# Substitutions in a minibinder against a PqqD family protein

The binder covered two neighboring surfaces of its target, a PqqD family protein from an unclassified Emticicia. One was a helical patch of nonpolar side chains bordered by charged ones. The other was a set of strands and loops offering exposed backbone and a mixture of polar and nonpolar groups.

Target sequence, possibly one domain of the protein: MNQKLNTTEIIIRKKENIESNILGDELVIMNVETGKYITLNNIATVIWEKLEQPTTAENLIQHLISRFDVNEDQCARETYAFLEKLKEQGLIS

Starting binder, 67 residues: MKLKFEEDEDEADRLKRVIMMLDEAIKRLEKRIKSGEGSEEEKEADKKQLKLLKKYEKRFEEELKKQ

Computed backbone of the complex, before any changes:
């Protein structure tokens, strides 16, 4: 099954009105204007930190595969789900 | 891969967390302003940011009371 999206579009992380804080072992990211937030585990935080510079889903997935012992297809599916949630929350464009 | 990300479904719990995070940010900013550090431009930006954060916190506090 071709779950790999052709994803060379540039993803840009929102910088305005974002506050973050470490809570236990997790990162909490909040849009202070809407009051919506999302809590990220260690691996999701790696993605969030890589988004500090504009990048693509392809680059994010390759970074994760190079750094962790993960299944490529599952990595792609999970990364896309996370990116879609970030977009829904207004945290990336 | 164990990519996990979540948000609270309970509106009251969400608002409580938001207010707590804003309070922490406000306290850090108030401390910086009281110290008198920074250029005049930085001091003015800090004061504007403080007003904005307090405005949002008050709005969320009012929304929490409706819960």
């Amino acid at each position: 099954m071709n779950q790999k999206l052709n994803t060379t579009e540039i993803i840009i992380r929102k910088k305005e009105n974002i506050e973050s804080n470490i809570l236990g072992d997790e990162l909490v990211i909040m849009n202070v204007e809407t009051g919506k937030y999302i809590t990220l585990n260690n691996i999701a935080t790696v993605i969030w930190e890589k988004l500090e510079q504009p990048t693509t889903a392809e680059n994010l997935i390759q970074h994760l595969i190079s750094r962790f012992d993960v299944n490529e297809d599952q990595c792609a599916r999970e990364t896309y789900a996370f990116l879609e949630k970030l977009k829904e929350q207004g945290l990336i464009s | 891969m164990k990519l996990k990300f979540e948000e609270d479904e309970d509106e009251a719990d969400r608002l409580k967390r938001v207010i707590m995070m804003l309070d922490e940010a406000i306290k850090r900013l108030e401390k910086r302003i009281k110290s008198g550090e920074g250029s005049e431009e930085e001091k003015e930006a800090d004061k504007k940011q403080l007003k904005l954060l307090k405005k949002y916190e008050k709005r969320f506090e009012e929304e929490l009371k409706k819960q």

The binder's N-terminal loop ran past target Asn41 and over the helical patch, while its two helices lay against the strands and loops between target Glu19 and Tyr37. None of these binders was made or assayed, and all structures and binding outcomes were computed. Every substitution was in the binder, and each mutant was compared with the working design, the best one up to that point.

## Mutant 1: Lys4Arg + Met21Ser

The Lys4Arg + Met21Ser change was predicted to hurt binding. Binder Lys4 had formed backbone hydrogen bonds with target Asn41, and binder Met21 had rested on target Ser20, Val28 and Met30. Serine was probably too small to cover that patch, but the mutant could not be placed reliably, so its contacts were unknown. The starting binder remained the working design.

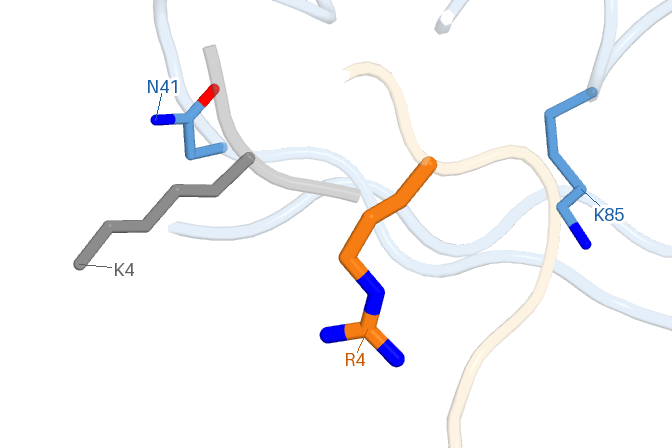
Lys4Arg, laid onto the earlier pose near target Asn41 and Lys85, with the old side chain gray, the new one orange and target residues blue. Here and below, any dashes link polar atoms that lie close in one sampled model; the text goes by what most predictions agree on, which may be fewer bonds.

## Mutant 2: Phe5Trp + Val18Ser

Phe5Trp + Val18Ser amounted to a roughly neutral edit for predicted binding. Tryptophan kept the phenylalanine's contacts with target Ile38, Phe82 and Lys85 and added Ala81. Serine gave up the valine's packing against target Met30 and Tyr37 but hydrogen-bonded to the backbone of target Gly35. Gains and losses may have cancelled, and neither substitution was kept.

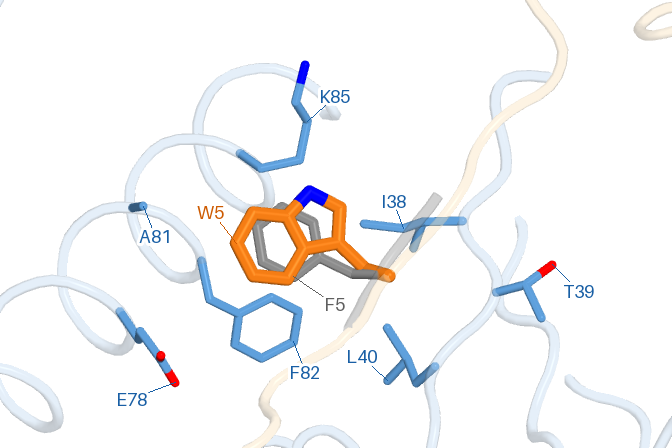
Phe5Trp beside target Ile38, Ala81, Phe82 and Lys85.

## Mutant 3: Phe5Val + Leu22Trp

According to the structural model, Phe5Val + Leu22Trp greatly decreased binding to the target. Valine shortened the side chain facing target Ile38 and Phe82, while tryptophan added bulk where leucine had met target Met30 and Val32. Crowding was possible, but no dependable complex emerged to show it. The pair was dropped.

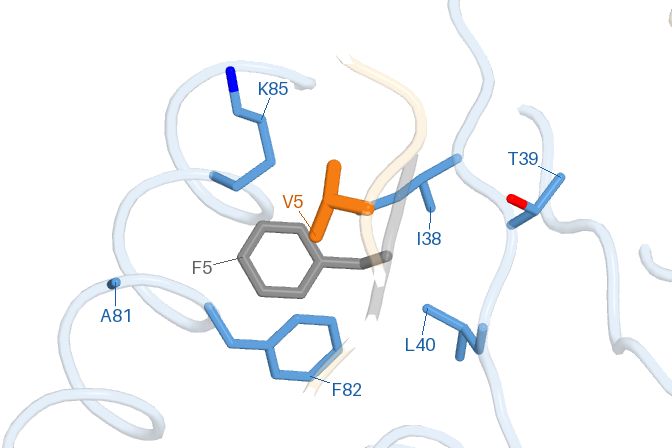
Phe5Val with target Ile38, Phe82 and Lys85.

## Mutant 4: Phe5Leu + Arg17Glu

The Phe5Leu + Arg17Glu change hurt modelled binding. Arg17, in the binder's first helix, had lain against target Tyr37 and hydrogen-bonded to it. Glutamate shortened that side chain and reversed its charge, while leucine removed the ring at binder position 5. The mutant's placement was too uncertain to assign a cause, and the working design stood.

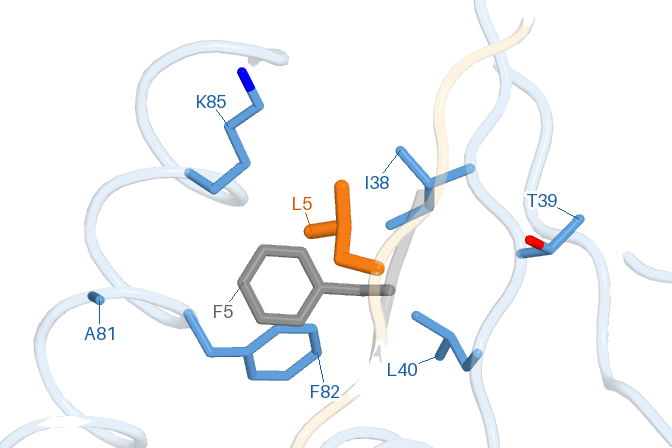
Phe5Leu near target Ile38, Phe82 and Lys85.

## Mutant 5: Lys2Phe + Glu24Leu

Lys2Phe + Glu24Leu came out as an upgrade to predicted binding. Binder Lys2 had offered only a backbone hydrogen bond to target Asn41. Phenylalanine kept it, bonded through its backbone to target Glu78, and settled against target Ile43, Leu64, Val70, Cys75 and Glu78, taking over much of the site from binder Met1. A rigid ring plausibly suited this largely nonpolar patch better than a flexible terminal methionine.

Binder Leu24 packed against target Asn21, where glutamate had made a hydrogen bond. The two effects were not separated, and both substitutions entered the working design.

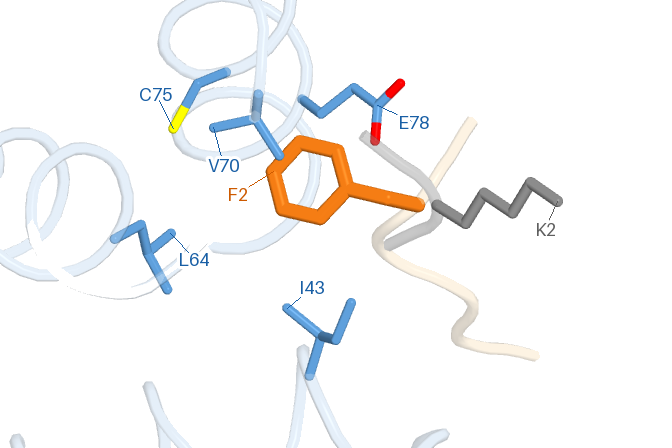
Lys2Phe with target Ile43, Leu64, Val70, Cys75 and Glu78.

## Mutant 6: Lys4Asn + Phe60Gln

In the structural model, Lys4Asn + Phe60Gln decreased binding. Asparagine preserved the backbone pairing with target Asn41 but lost other hydrogen bonding to it. Phe60, in the binder's second helix, had covered target Thr34 and Gly35, whereas glutamine found no lasting contact. Either loss could have mattered, and the mutant was set aside.

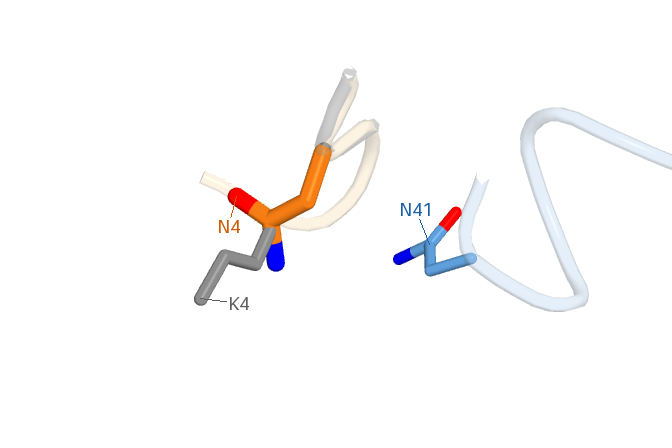
Lys4Asn beside target Asn41.

## Mutant 7: Arg14Gln + Arg59Tyr

The Arg14Gln + Arg59Tyr change was computed to hurt binding. Both binder arginines had hydrogen-bonded to the target backbone, Arg14 at target Gly35 and Arg59 at target Glu33. Glutamine retained only the packing against target Tyr37, and the new tyrosine made no stable contact. The lost bonds may have contributed, though not necessarily equally. Neither substitution was carried forward.

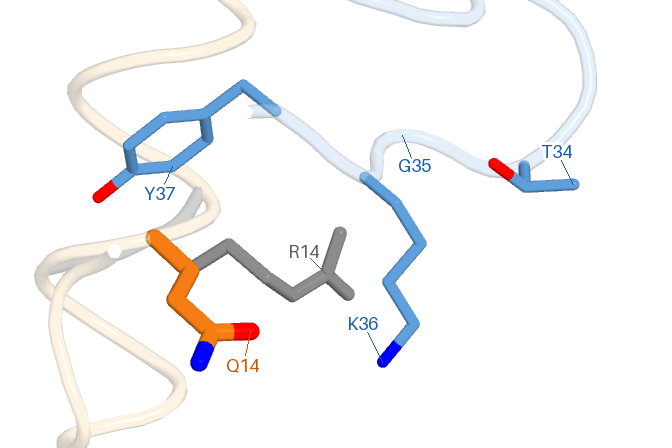
Arg14Gln with target Thr34, Gly35, Lys36 and Tyr37.

## Mutant 8: Arg14Ala + Ala25Ser

Arg14Ala + Ala25Ser was a large upgrade to predicted binding. Binder Ala25 had simply rested against target Glu19, and serine added hydrogen bonds to target Glu19 and Asn21. A small hydroxyl, able to donate and accept, seemed well matched to these polar neighbors. Binder Met21 and Gln49 also gained contacts there.

Binder Ala14 lost the arginine's bond to target Gly35 and only grazed target Tyr37. Binder Glu6 lost its backbone pairing with target Thr39, and binder Glu7 its salt bridge to target Lys85. The interface appeared to have shifted, so neither substitution earned sole credit. Both joined the working design.

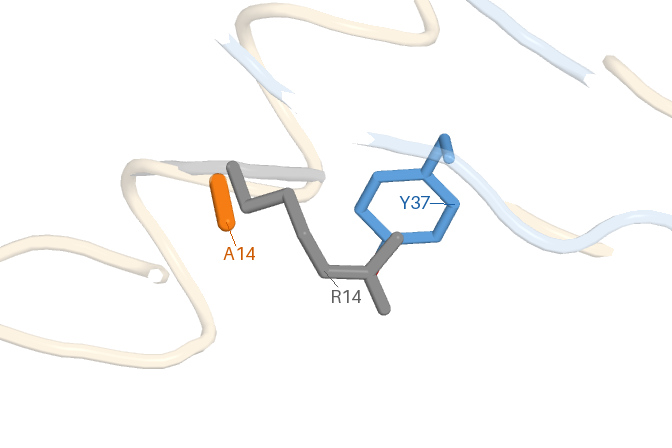
Arg14Ala near target Tyr37, with the old binder laid onto the new pose.

## Mutant 9: Met21Ser + Leu52Lys

According to the model, Met21Ser + Leu52Lys decreased binding to the target. Binder Met21 had spread across target Glu19, Ser20, Asn21 and Val28. Serine hydrogen-bonded to target Asn21 and touched Met30, but covered less of the strands. At binder position 52, lysine exchanged packing against target Val32 for a hydrogen bond to target Asn17. The polar contacts apparently did not repay the lost packing, and the pair was discarded.

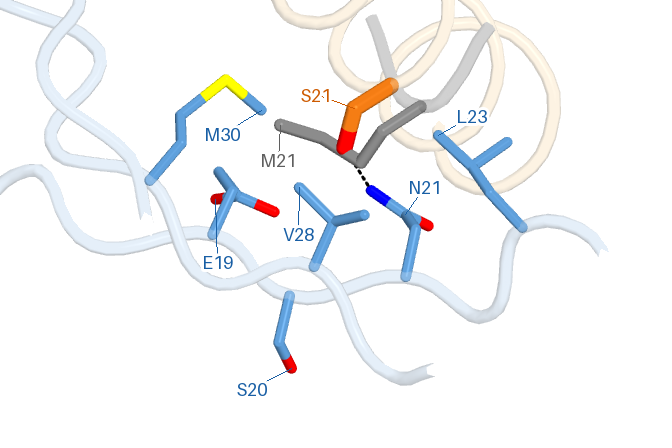
Met21Ser among target Glu19, Ser20, Asn21, Val28 and Met30.

## Mutant 10: Met1His + Lys4Tyr

The Met1His + Lys4Tyr change hurt predicted binding badly. Histidine still lay against target Glu78, and tyrosine kept the lysine's contacts with target Asn41. Binder Phe5 lost touch with target Ala81, and binder Glu6 approached the like-charged target Glu26, but these differences did not explain so large a drop. The working design was unchanged.

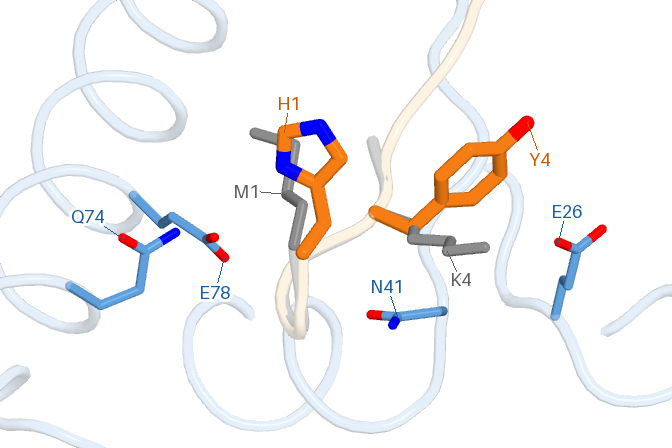
Met1His + Lys4Tyr with target Glu26, Asn41, Gln74 and Glu78.

## Mutant 11: Met1Ile + Arg28Pro

Met1Ile + Arg28Pro registered as a steep downgrade to computed binding. Isoleucine only brushed target Gln74 and Glu78, and binder Phe2 lost its packing against target Cys75 and Glu78 while reaching target Phe68. Binder Arg28 had made little contact, so proline may instead have done harm by distorting the first helix, since it lacks a backbone amide hydrogen. Neither substitution was retained.

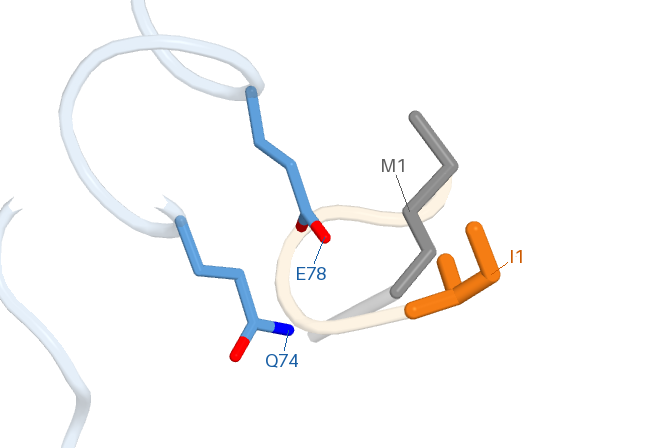
Met1Ile near target Gln74 and Glu78.

## Mutant 12: Phe5Tyr + Arg17Ile

The structural model indicated that Phe5Tyr + Arg17Ile sharply decreased binding. Tyrosine sat much as phenylalanine had, trading target Ala81 for Leu40. Binder Arg17 had by now been hydrogen-bonding to target Thr39, which isoleucine's side chain could not do; it leaned on target Val28 instead. That lost bond was a plausible cause, although the tyrosine hydroxyl could also have cost something. The pair was left behind.

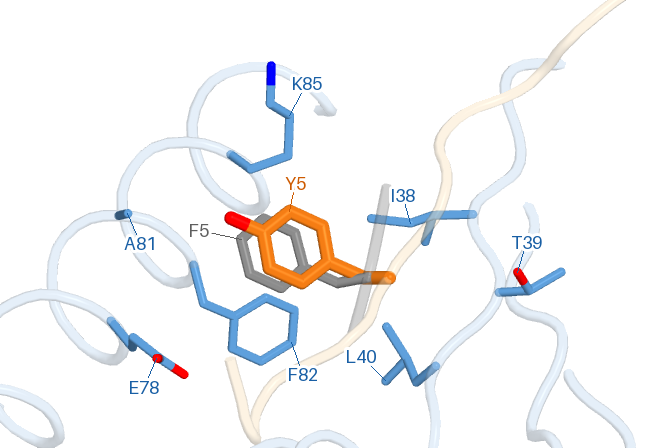
Phe5Tyr beside target Ile38, Leu40, Ala81, Phe82 and Lys85.

## Mutant 13: Phe2Lys + Met20Val

The Phe2Lys + Met20Val change was predicted to weaken binding. The restored lysine left the nonpolar helical patch and only skimmed target Gln74, and binder Leu3 lost target Ala44 and Ile47. Valine kept the methionine's contact with target Leu23. Together with mutant 5, this pointed to the missing ring as the likelier cause. The working design kept Phe2 and Met20.

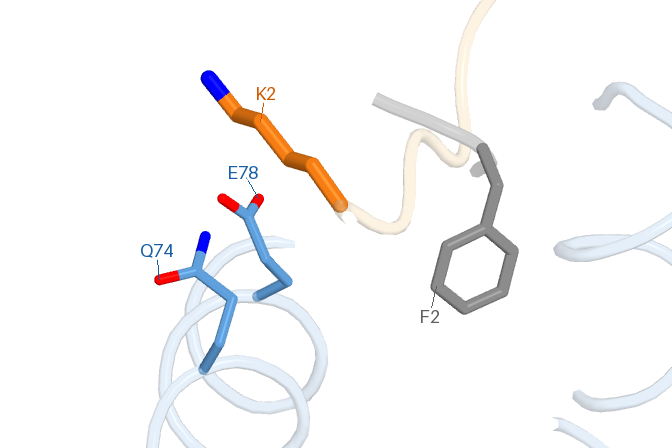
Phe2Lys near target Gln74 and Glu78, with the old binder overlaid on the new pose.

## Mutant 14: Arg17Trp + Val18Ser

Arg17Trp + Val18Ser amounted to a major downgrade in modelled binding. Tryptophan replaced the hydrogen bond to target Thr39 with packing against target Leu23 and Tyr37. Serine gave up the valine's contacts with target Val28 and Tyr37 and again bonded to target Gly35. Val18Ser had been tolerated in mutant 2, though in a different background, so suspicion fell more on Arg17Trp. Neither was adopted.

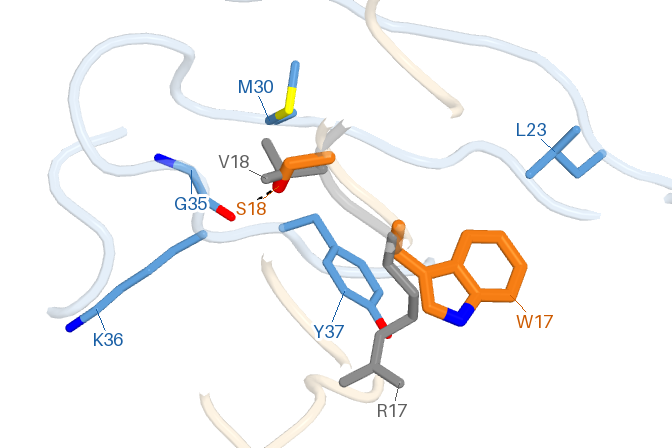
Arg17Trp + Val18Ser with target Leu23, Met30, Gly35 and Tyr37, the old binder laid onto the new pose.

## Mutant 15: Met1Asn + Arg17Leu

According to the structural model, Met1Asn + Arg17Leu greatly decreased binding. Asparagine stayed against target Glu78, although binder Phe2 lost target Leu64. Leucine met target Tyr37 but could not reproduce the arginine's bond to target Thr39. Nonpolar contact again seemed a poor exchange at binder position 17, and the working design stood.

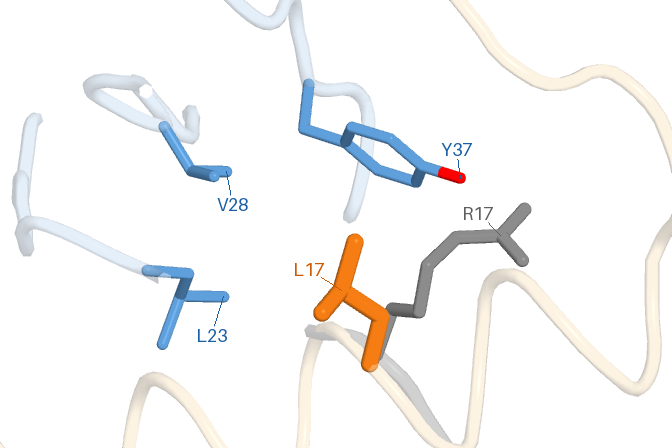
Arg17Leu near target Leu23, Val28 and Tyr37, with the old binder overlaid on the new pose.

## Mutant 16: Met1Ser + Phe5Asp

The Met1Ser + Phe5Asp change was about neutral for predicted binding. Aspartate lost the ring's packing and sat near the like-charged target Glu26, and binder Lys4 lost its hydrogen bonds to target Asn41. In return, serine hydrogen-bonded to target Glu78, and the backbone of binder Leu3 bonded to target Asn41. The loop may have compensated by rearranging, but the contacts did not fully explain this tolerance. The pair was not kept.

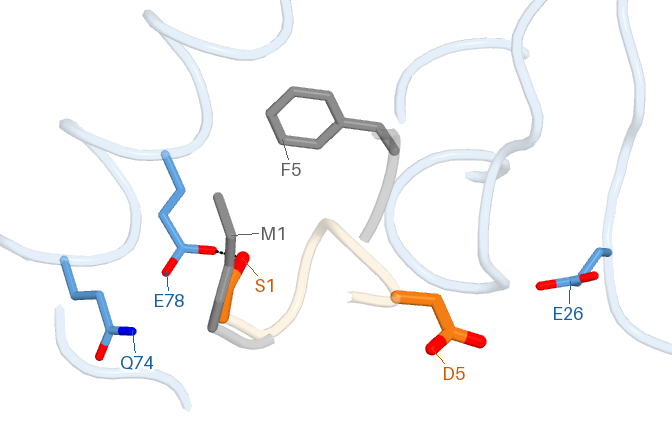
Met1Ser + Phe5Asp with target Glu26, Gln74 and Glu78, the old binder laid onto the new pose.

## The final design

Mutant 8 was the best design overall, carrying Lys2Phe + Arg14Ala + Glu24Leu + Ala25Ser. Its predicted binding was far better than that of the starting binder, and its interface was modelled with confidence.

Final sequence: MFLKFEEDEDEADALKRVIMMLDLSIKRLEKRIKSGEGSEEEKEADKKQLKLLKKYEKRFEEELKKQ

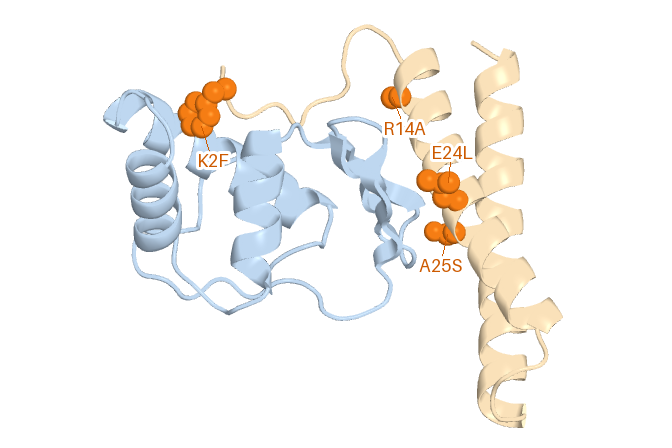
The whole final complex, with the target pale blue, the binder pale orange and the side chains that differ from the start as orange spheres.

## What this target wants from a binder

Substitutions always came in pairs, so preferences at single positions remained inferences. On the target's helical patch, the predictions favored phenylalanine at binder position 2, covering target Ile43, Leu64, Val70 and Cys75. Binder Leu3 packed alongside it, and the backbone of binder Lys4 paired with target Asn41.

Along the strands, they favored arginine at binder position 17, bonded to target Thr39, and a long nonpolar side chain, methionine, at 21. They also favored a small hydroxyl at 25, facing target Glu19 and Asn21, in a binder with alanine at 14 and leucine at 24. Binder Leu52, Tyr56 and Phe60 supplied nonpolar and aromatic cover around target Met30, Val32 and Tyr37.

The predictions disfavored every mutant that replaced binder Lys4 or Arg17, as well as those with serine at 21, proline at 28, lysine at 52 or glutamine at 60. Binder positions 1 and 5 gave no simple rule: most replacements accompanied losses, yet serine at 1 and both tryptophan and aspartate at 5 appeared in mutants with little change in predicted binding.